# Side-chain swaps in an antibody against a transcription accessory protein

The target was a transcription accessory protein from Enterobacteriaceae, possibly one domain of it.

Target (residues unprefixed): MAQNIVAWRDENGQFQNRQQLLKVSRLGPKAFEQCAGFLRINHGDNPLDASTVHPEAYPVVERILAATQQALKDLMGNSSALRHLKAVDFTDEKFGVPTVTDIIKELEKTGPRSASGV

Starting Fv (heavy chain H:, light chain L:, each numbered sequentially): VH: QVQLLQSGAELVRPGSSVKISCKASGYTFTNYSMHWVKQRPGQGLEWIGQIQPVSGGTHYNGNFRDKATLTADKSSSTAYMHLSSLTSEDSAVYFCARRNLKIGAFQYWGQGTLVTVSA VL: DIQMTQSPASLSVSVGETVTITCRASENIDDDLIWYQQKQGKSPQLLVYAASNLADGVPSRFSGSGSGTQYSLKINSLQSEDFGSYYCQHGYGYDDTFGAGTKLEIK

In silico complex, binder last:
């Protein structure tokens, strides 16, 4: 797995988003789900890729953005917009209150963070 | 401006059921949960549960899990509460309410629907 | 689960008096405490959120205070329009829970 990621980067350059992991040779959808949340991409196409939020949970973030009427960059690190959100308002069949609570906390604490891309 | 308009008063017999509505306007209905609150005559407020119109997902106060069923119609921006097997203990005013997410509080309330269960 | 103990259950007071209503949580709710006013026959109306922040349009004679497990709503120089019922609420965790309420009657 790691060697395939390195080979892709050597051929194609830095990852621009987490979805590009699906283009890595022999990295299937199951392996993508297992590793995408640990891959951090700073300054890529999607600011969430710099966070600990797993791509499976991006739909939860989208509902929060729609409800708060905020752009993602304006919401991330914005304690006044986030601190009063109730996780129960953003659950779904896949993600319950504990997970949504963690997502809201991650959005609140996530700002510009220097982290190496893959 | 956010408005929640509830259906009119209901006079029903014990053992029957009732469905009351809450029509939302002034906001994107699917972006917010709708909450329901019970108030018996001369008594306090009791949270019943909530529905997320985007998914149909619900959470209930355990005291209401066998009493109330929450649904929503996205096309009409209307939330519904169905109350079953009515008894005199179900006689109350029922409110729908929506949270203002920026302050974490129920800022927006319907006018209430009086349900009277009478033999 | 977090229990809310609201006191007193009722008060009979005169216009111009100062009133304090208290709400105690069984555990720390980190200032996630809300106050509502309800006039007879009407829907509840928001007064205070996050323990001490006045909602828009609420007169400055109302104030919220407290932290941890102990919270208060104070009404300075009570007006005739302030009679009704008052409820605290927390939204901490999974459920929304209201206090039992305080009925404020004007003498």
């Amino acid at each position: 797995m790691a060697q395939n990621i390195v080979a892709w980067r050597d051929e194609n350059g830095q990852f621009q988003n987490r979805q590009q992991l699906l283009k890595v040779s022999r990295l299937g959808p199951k392996a993508f789900e297992q590793c995408a949340g640990f891959l951090r991409i700073n300054h890529g196409d999607n600011p969430l890729d710099a966070s600990t939020v797993h791509p499976e949970a991006y739909p939860v973030v989208e509902r929060i953005l729609a409800a708060t009427q905020q752009a993602l960059k304006d919401l991330m690190g914005n304690s006044s917009a986030l601190r009063h959100l109730k996780a129960v308002d953003f659950t779904d069949e896949k993600f319950g209150v504990p997970t949504v609570t963690d997502i809201i906390k991650e959005l609140e604490k996530t700002g510009p963070r220097s982290a190496s891309g893959v | 401006q956010v408005q929640l308009l509830q259906s009119g008063a209901e006079l029903v017999r014990p053992g029957s059921s009732v469905k009351i509505s809450c029509k939302a306007s002034g906001y994107t209905f699917t972006n917010y949960s709708m909450h329901w609150v019970k108030q018996r005559p001369g008594q306090g407020l009791e949270w019943i549960g909530q529905i997320q119109p985007v998914s149909g997902g619900t959470h209930y106060n355990g005291n209401f899990r066998d009493k109330a069923t929450l649904t929503a119609d996205k096309s009409s921006s209307t939330a519904y509460m169905h109350l079953s097997s009515l008894t005199s203990e179900d006689s109350a005013v029922y409110f729908c309410a929506r949270r203002n997410l920026k302050i974490g509080a129920f800022q927006y309330w319907g006018q209430g629907t009086l349900v009277t269960v009478s033999a | 689960d977090i229990q809310m103990t609201q006191s007193p259950a009722s008060l009979s007071v005169s216009v111009g008096e100062t009133v304090t209503i208290t709400c105690r949580a069984s555990e720390n709710i980190d200032d996630d405490l809300i106050w509502y006013q309800q006039k007879q026959g009407k829907s509840p109306q928001l007064l205070v959120y996050a323990a001490s922040n006045l909602a828009d349009g609420v007169p400055s004679r109302f104030s919220g205070s407290g932290s941890g497990t102990q919270y208060s709503l104070k009404i300075n120089s009570l007006q005739s329009e302030d009679f009704g019922s008052y409820y605290c609420q927390h939204g901490y965790g999974y459920d929304d829970t209201f206090g039992a309420g305080t009925k404020l009657e004007i003498k």

Every structure and binding outcome here was predicted from a modelled interface, and none was measured.

## Round 1

H:Asn31Met/H:Gln52Asn/H:Lys102Thr left the antibody a weaker predicted binder. H:Met31 gave up a hydrogen bond to the Ala66 backbone, and the shorter H:Asn52 kept its hydrogen bonds but no longer rested against Asp89. Although H:Thr102 bonded to the Thr68 backbone, the antibody shifted, and H:Ser33 and H:His35 both let go of Asp89, which probably mattered more.

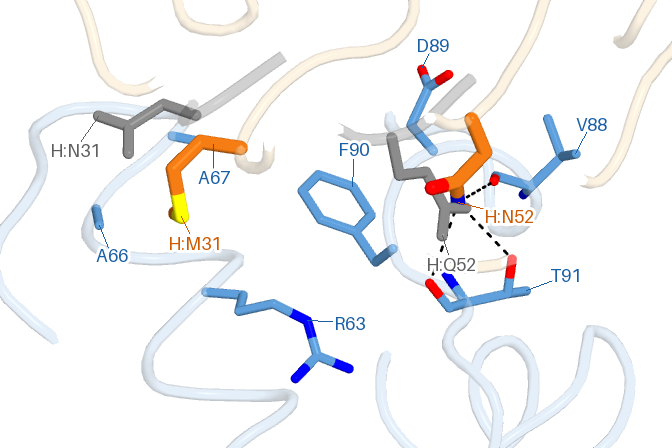
H:Gln52Asn and H:Asn31Met (old side chains gray, new orange) beside target residues including Ala66, Asp89 and Thr91 (blue). Only one of the repeated predictions is pictured each time, with dashes for its possible hydrogen bonds; the text follows the consensus of the predictions, so the two can differ.

## Round 2

With H:Ser33Ala/H:Gln52Asn/H:Gly104Ser in place, the antibody was predicted to bind more loosely. Lacking a hydroxyl, H:Ala33 lost the bond to the Asp89 backbone, while H:Asn52 retained only its bond to the Thr91 backbone. A new bond from H:Ser104 to the His84 backbone apparently could not compensate.

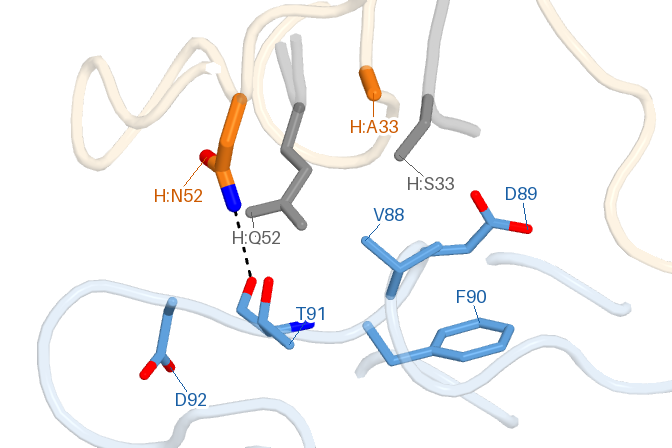
H:Gln52Asn and H:Ser33Ala along the target stretch from Val88 to Asp92.

## Round 3

H:Tyr32Phe/H:Ser55Asn raised predicted affinity over the starting design and became the baseline. Removing the tyrosine hydroxyl cost a hydrogen bond to the Ala67 backbone, and H:Asn55 only grazed Arg63 and Thr91, where serine had made no lasting contact. These contacts did not explain the gain.

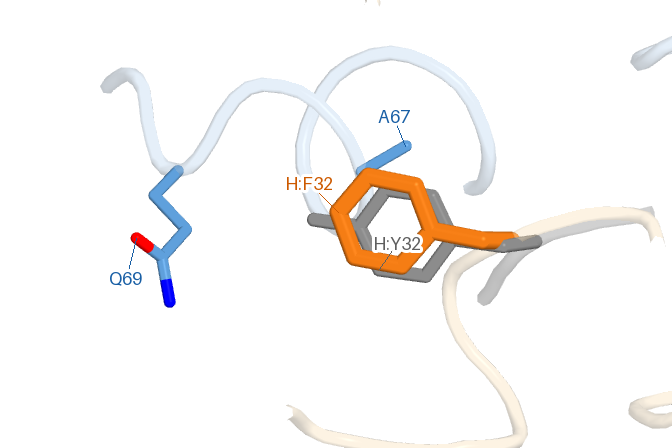
H:Tyr32Phe beside Ala67 and Gln69.

## Round 4

The H:Asn31Met/H:Arg99Trp variant was a far worse predicted binder than the baseline. It could not be placed reliably on the target. H:Arg99 had lain against Lys86 and formed a salt bridge with Asp89, which neutral tryptophan cannot do. That was a likely cause, although the H:Asn31 amide at Ala66 was removed too.

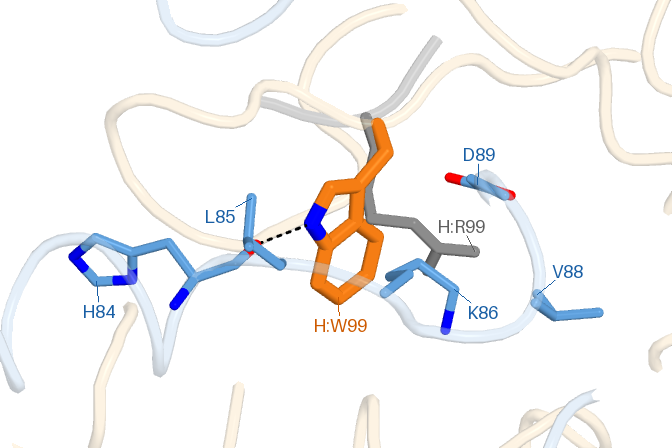
H:Arg99Trp with His84, Lys86 and Asp89.

## Round 5

H:Asn55Ile/H:Arg99Gly made the antibody a much weaker binder in the model. No dependable binding geometry emerged. Since H:Asn55 had only brushed the target, the likelier cause was stripping away H:Arg99, the charged partner of Asp89.

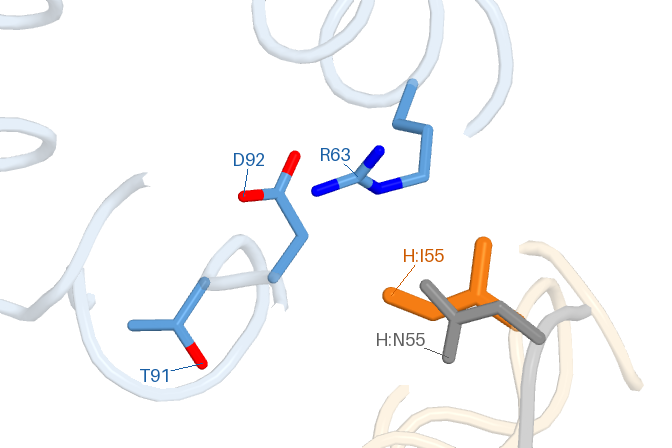
H:Asn55Ile overlaid on the earlier pose, near Arg63, Thr91 and Asp92.

## Round 6

Once H:Gln52Leu/L:Gly91Asn was introduced, predicted binding was far looser. The antibody's placement became uncertain. H:Gln52 had packed against Asp89 and Phe90 and hydrogen-bonded to both the side chain and backbone of Thr91, bonds a leucine side chain cannot supply. L:Asn91 may also have crowded Lys86, which glycine had merely skimmed.

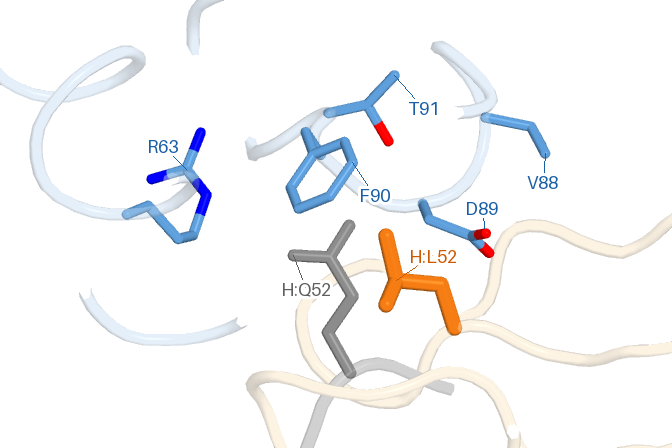
H:Gln52Leu with Asp89, Phe90 and Thr91.

## Round 7

Relative to the baseline, H:Asn55Glu/H:His59Met lowered computed affinity. H:Met59 kept histidine's packing against Val88 and added Val97, but H:Gln52 lost a hydrogen bond to Thr91. H:Glu55 sat at the edge of Asp92, where a second negative charge may have been unwelcome.

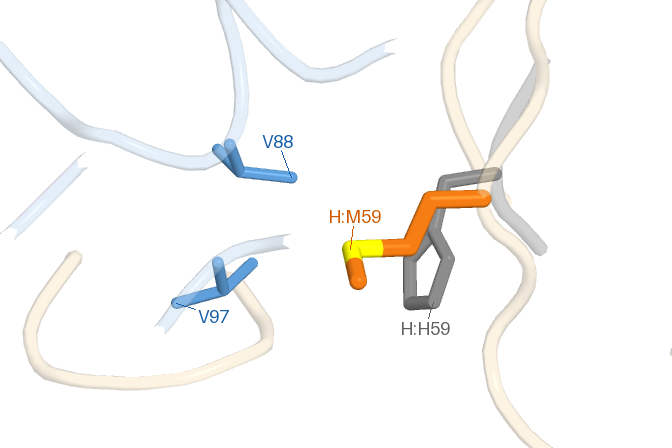
H:His59Met beside Val88 and Val97.

## Round 8

The H:Gln52Phe/L:Gly91Gln/L:Tyr94Phe variant was predicted to be a far worse binder. There was no trustworthy complex from which to read new contacts. As in round 6, the amide bonding to Thr91 was removed while the glycine near Lys86 was enlarged. Either seemed more disruptive than deleting the hydroxyl of L:Tyr94, which had leaned on Val97.

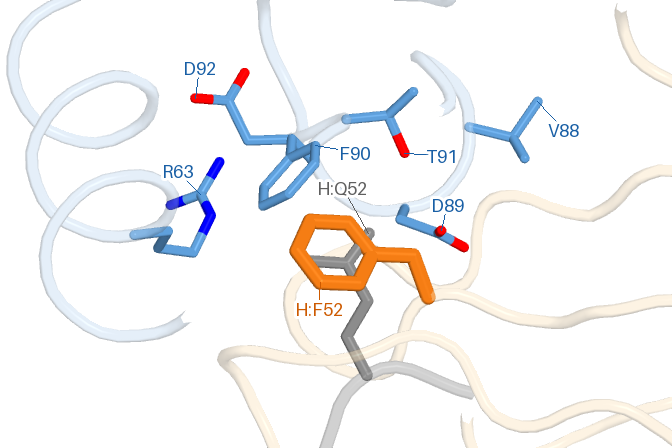
H:Gln52Phe with Arg63 and the stretch from Val88 to Asp92.

## Round 9

H:Phe32Val/L:Ala50Leu left the antibody about an equally good predicted binder, so the baseline stood. H:Val32 grazed Ala67 as phenylalanine had. L:Leu50 packed against Arg83 and His84, where alanine had scarcely reached His84, and H:Leu101 traded Leu85 for Thr68. The added packing brought no evident net benefit.

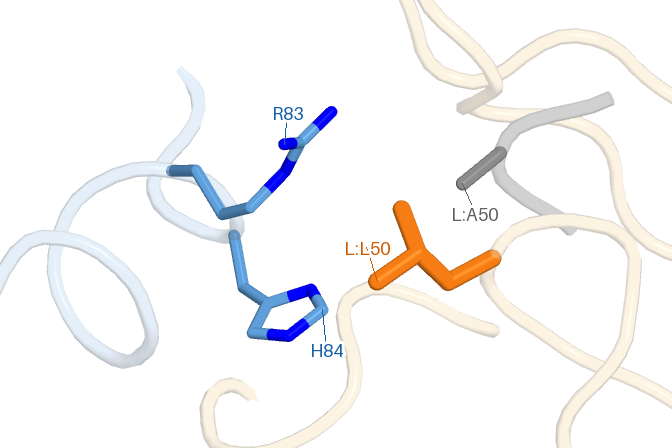
L:Ala50Leu beside Arg83 and His84.

## Round 10

With H:Asn55Arg/H:Leu101Gln, the antibody was expected to bind far more loosely. H:Leu101 had covered a hydrophobic patch of Ala67, Leu85 and Phe90; glutamine bonded to Asp89 but lost Leu85, and its amide probably suited that surface poorly. H:Arg55 formed a salt bridge with Glu93 yet approached the similarly charged Arg63. Two bonds to the target backbone, at Ala66 and Thr91, also disappeared.

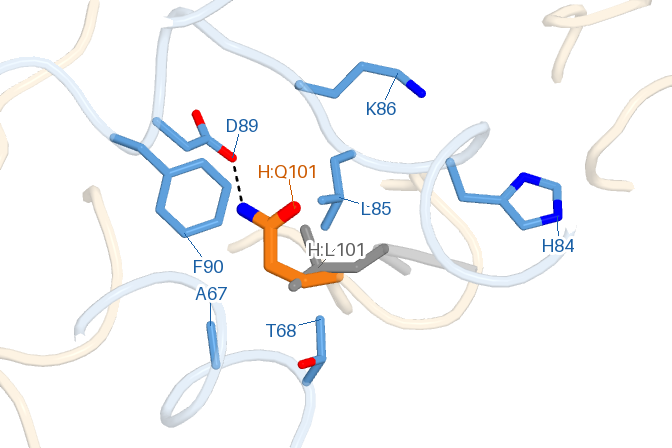
H:Leu101Gln among Ala67, Leu85, Asp89 and Phe90.

## Round 11

H:Ser33Lys/L:Ala50Thr/L:Gly93Arg kept predicted affinity near baseline and was not carried forward. The antibody shifted, with H:Lys33 bonding to Thr91 and the Val88 backbone in place of serine's bond to Asp89. L:Thr50 gained a bond to His84, while L:Arg93 hardly engaged. Bonds lost from H:Asn31 and H:His35 may have cancelled the gains.

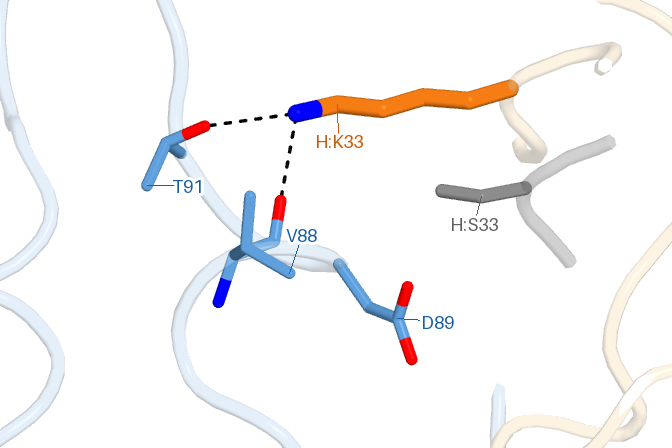
H:Ser33Lys with Val88, Asp89 and Thr91.

## Round 12

The H:Gln52Val/H:Asn55Gln/H:Leu101Thr variant was a worse modelled binder than the baseline. H:Val52 lost both bonds to Thr91. H:Thr101 bonded to the Ala67 backbone but reached neither Leu85 nor Phe90. New packing of H:Gln55 against Asp92 was apparently a poor exchange.

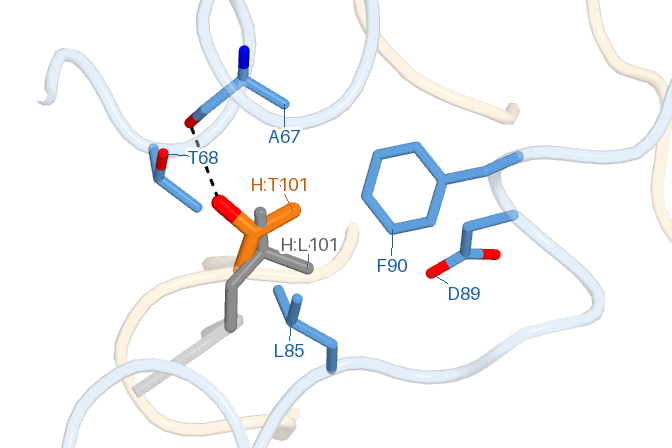
H:Leu101Thr with Ala67, Leu85 and Phe90.

## Round 13

H:Ile103Thr/L:Gly91Ser/L:Tyr94Asn made the antibody a stronger predicted binder and set a new baseline. L:Ser91 used its own backbone to hydrogen-bond to Lys86, while L:Asn94 preserved the Val97 contact and H:Thr103 stayed marginal at His84. H:Ser33 moved its bond from the backbone to the side chain of Asp89, and H:Asn55 gained one to the Thr91 backbone. This fuller polar network plausibly helped, though no single swap could be credited.

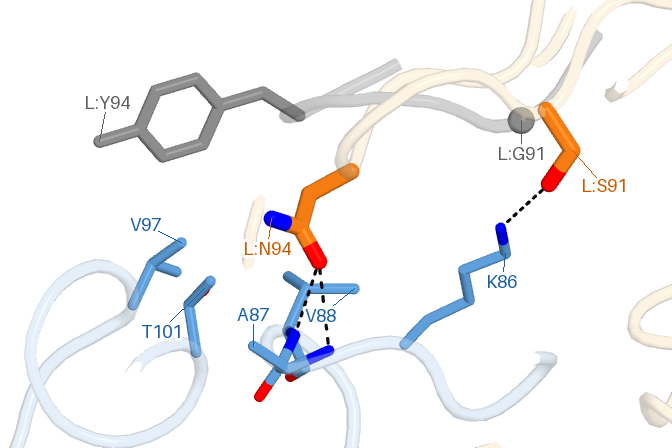
L:Tyr94Asn and L:Gly91Ser near Lys86 and Val97, with the old binder overlaid on the new pose.

## Round 14

Once H:Ser33Arg/H:Val54Phe/L:Asn94Leu was introduced, computed binding was much looser. The model found no convincing arrangement. Serine had bonded to Asp89, valine had packed against Arg63, and asparagine against Val97. Enlarging both heavy-chain residues may have crowded the interface, but length at H:33 alone was a doubtful explanation, since lysine had been accommodated in round 11.

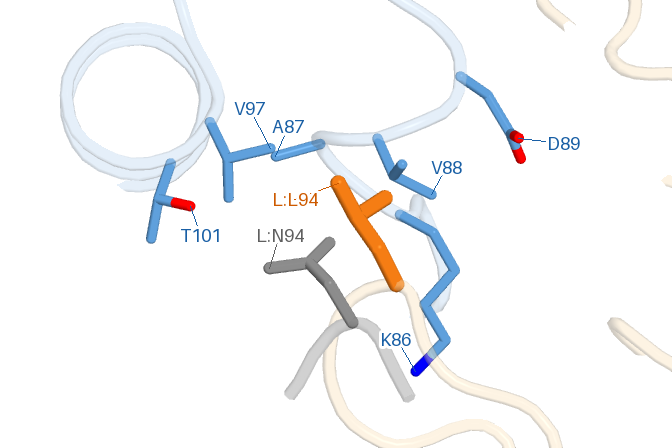
L:Asn94Leu overlaid on the earlier pose, near Val88 and Val97.

## Round 15

H:Val54Ile/H:Gly57Val/L:Asp96Glu raised predicted affinity and became the baseline. H:Ile54 touched Arg63 less than valine had, H:Val57 just reached Thr91 and Asp92, and L:Glu96, like aspartate, made no lasting contact. The benefit may have been indirect: H:Gln52 gained a bond to the Val88 backbone. However, H:Gln50 lost one there, so the contacts offered no clear explanation.

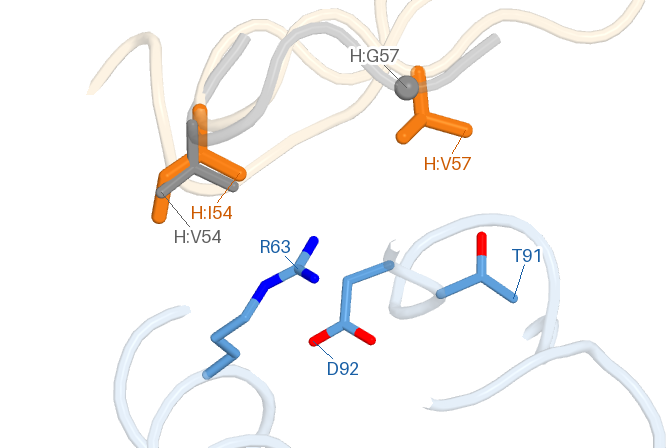
H:Val54Ile and H:Gly57Val with Arg63, Thr91 and Asp92.

## Round 16

The H:Asn55Tyr/H:Lys102Trp variant was a worse predicted binder than the baseline. H:Trp102 packed against Thr68, Gln70 and Ala81, where lysine had only brushed His84. H:Tyr55 lay against Asp92 but surrendered the Thr91 backbone bond, and the bonds from H:Asn31 to Ala66 and H:Gln52 to Arg63 also went. Aromatic surface seemingly could not replace them.

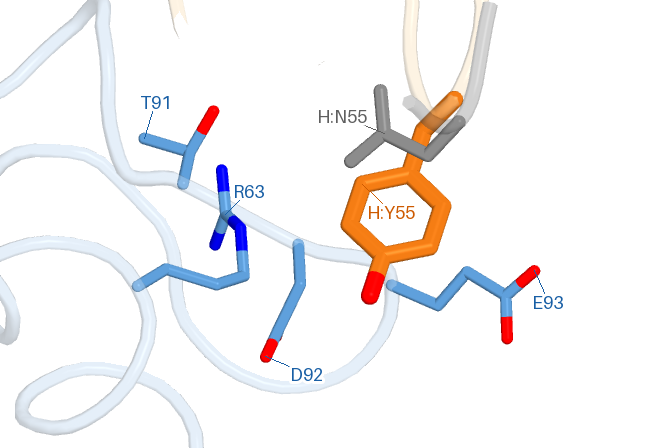
H:Asn55Tyr with Arg63, Thr91, Asp92 and Glu93.

## Round 17

H:Ser33Asn/H:Lys102Leu left the antibody a far weaker predicted binder. H:Asn33 pressed against Asp89 without serine's hydrogen bond, H:Gln50 lost its own bond to Asp89, and H:Asn55 released the Thr91 backbone. With H:Leu102 as peripheral as lysine had been, disruption around Asp89 was the likelier cause.

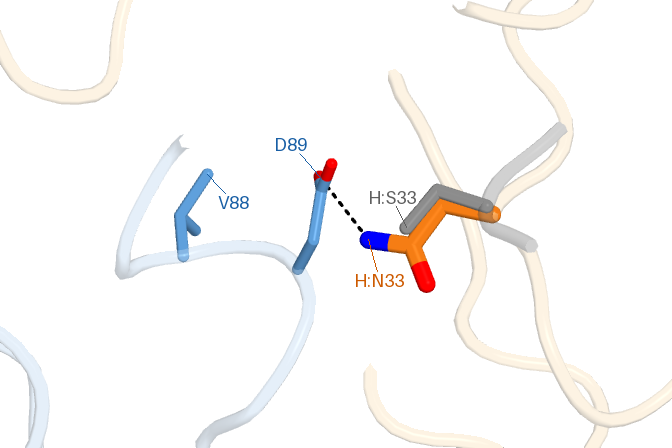
H:Ser33Asn beside Val88 and Asp89.

## What the target wants from a binder

The best design came from round 15 and was predicted to bind far better than the start. It carried H:Tyr32Phe/H:Val54Ile/H:Ser55Asn/H:Gly57Val/H:Ile103Thr and L:Gly91Ser/L:Tyr94Asn/L:Asp96Glu.

Final sequence: VH: QVQLLQSGAELVRPGSSVKISCKASGYTFTNFSMHWVKQRPGQGLEWIGQIQPINGVTHYNGNFRDKATLTADKSSSTAYMHLSSLTSEDSAVYFCARRNLKTGAFQYWGQGTLVTVSA VL: DIQMTQSPASLSVSVGETVTITCRASENIDDDLIWYQQKQGKSPQLLVYAASNLADGVPSRFSGSGSGTQYSLKINSLQSEDFGSYYCQHSYGNDETFGAGTKLEIK

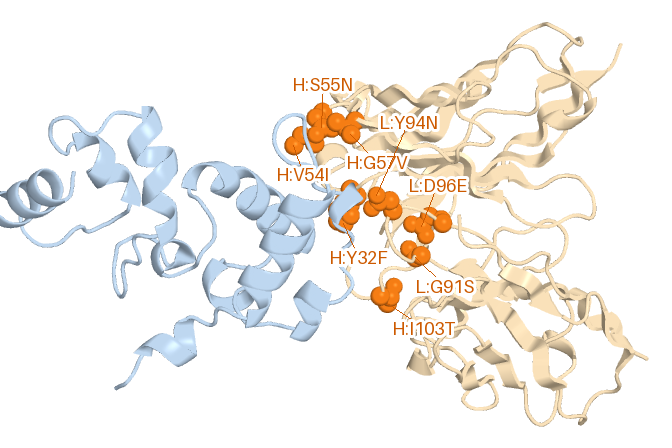
The final complex, with the target pale blue, the binder pale orange and side chains that differ from the start as orange spheres.

The predictions favored a polar grip on the stretch from Lys86 to Thr91. Asp89 took a positive charge from H:Arg99 and hydrogen bonds from H:Ser33 and H:Gln50. Thr91 was held by H:Gln52 and H:Asn55, both amides, and Lys86 by the acidic L:Asp32 and the backbone of the small L:Ser91. Around these, hydrophobic H:Leu101 covered Ala67 and Leu85, H:Asn31 bonded to Ala66, and H:His59 and L:Asn94 rested on Val88 and Val97, respectively.

Because swaps always came in groups, individual preferences remained inferences. Still, predicted binding fell in every variant that replaced H:Arg99, H:Gln52, H:Asn55 or H:Asn31, or made H:Leu101 polar. The predictions favored keeping those side chains and avoiding extra bulk that came at the cost of the hydrogen bonds around Asp89 and Thr91.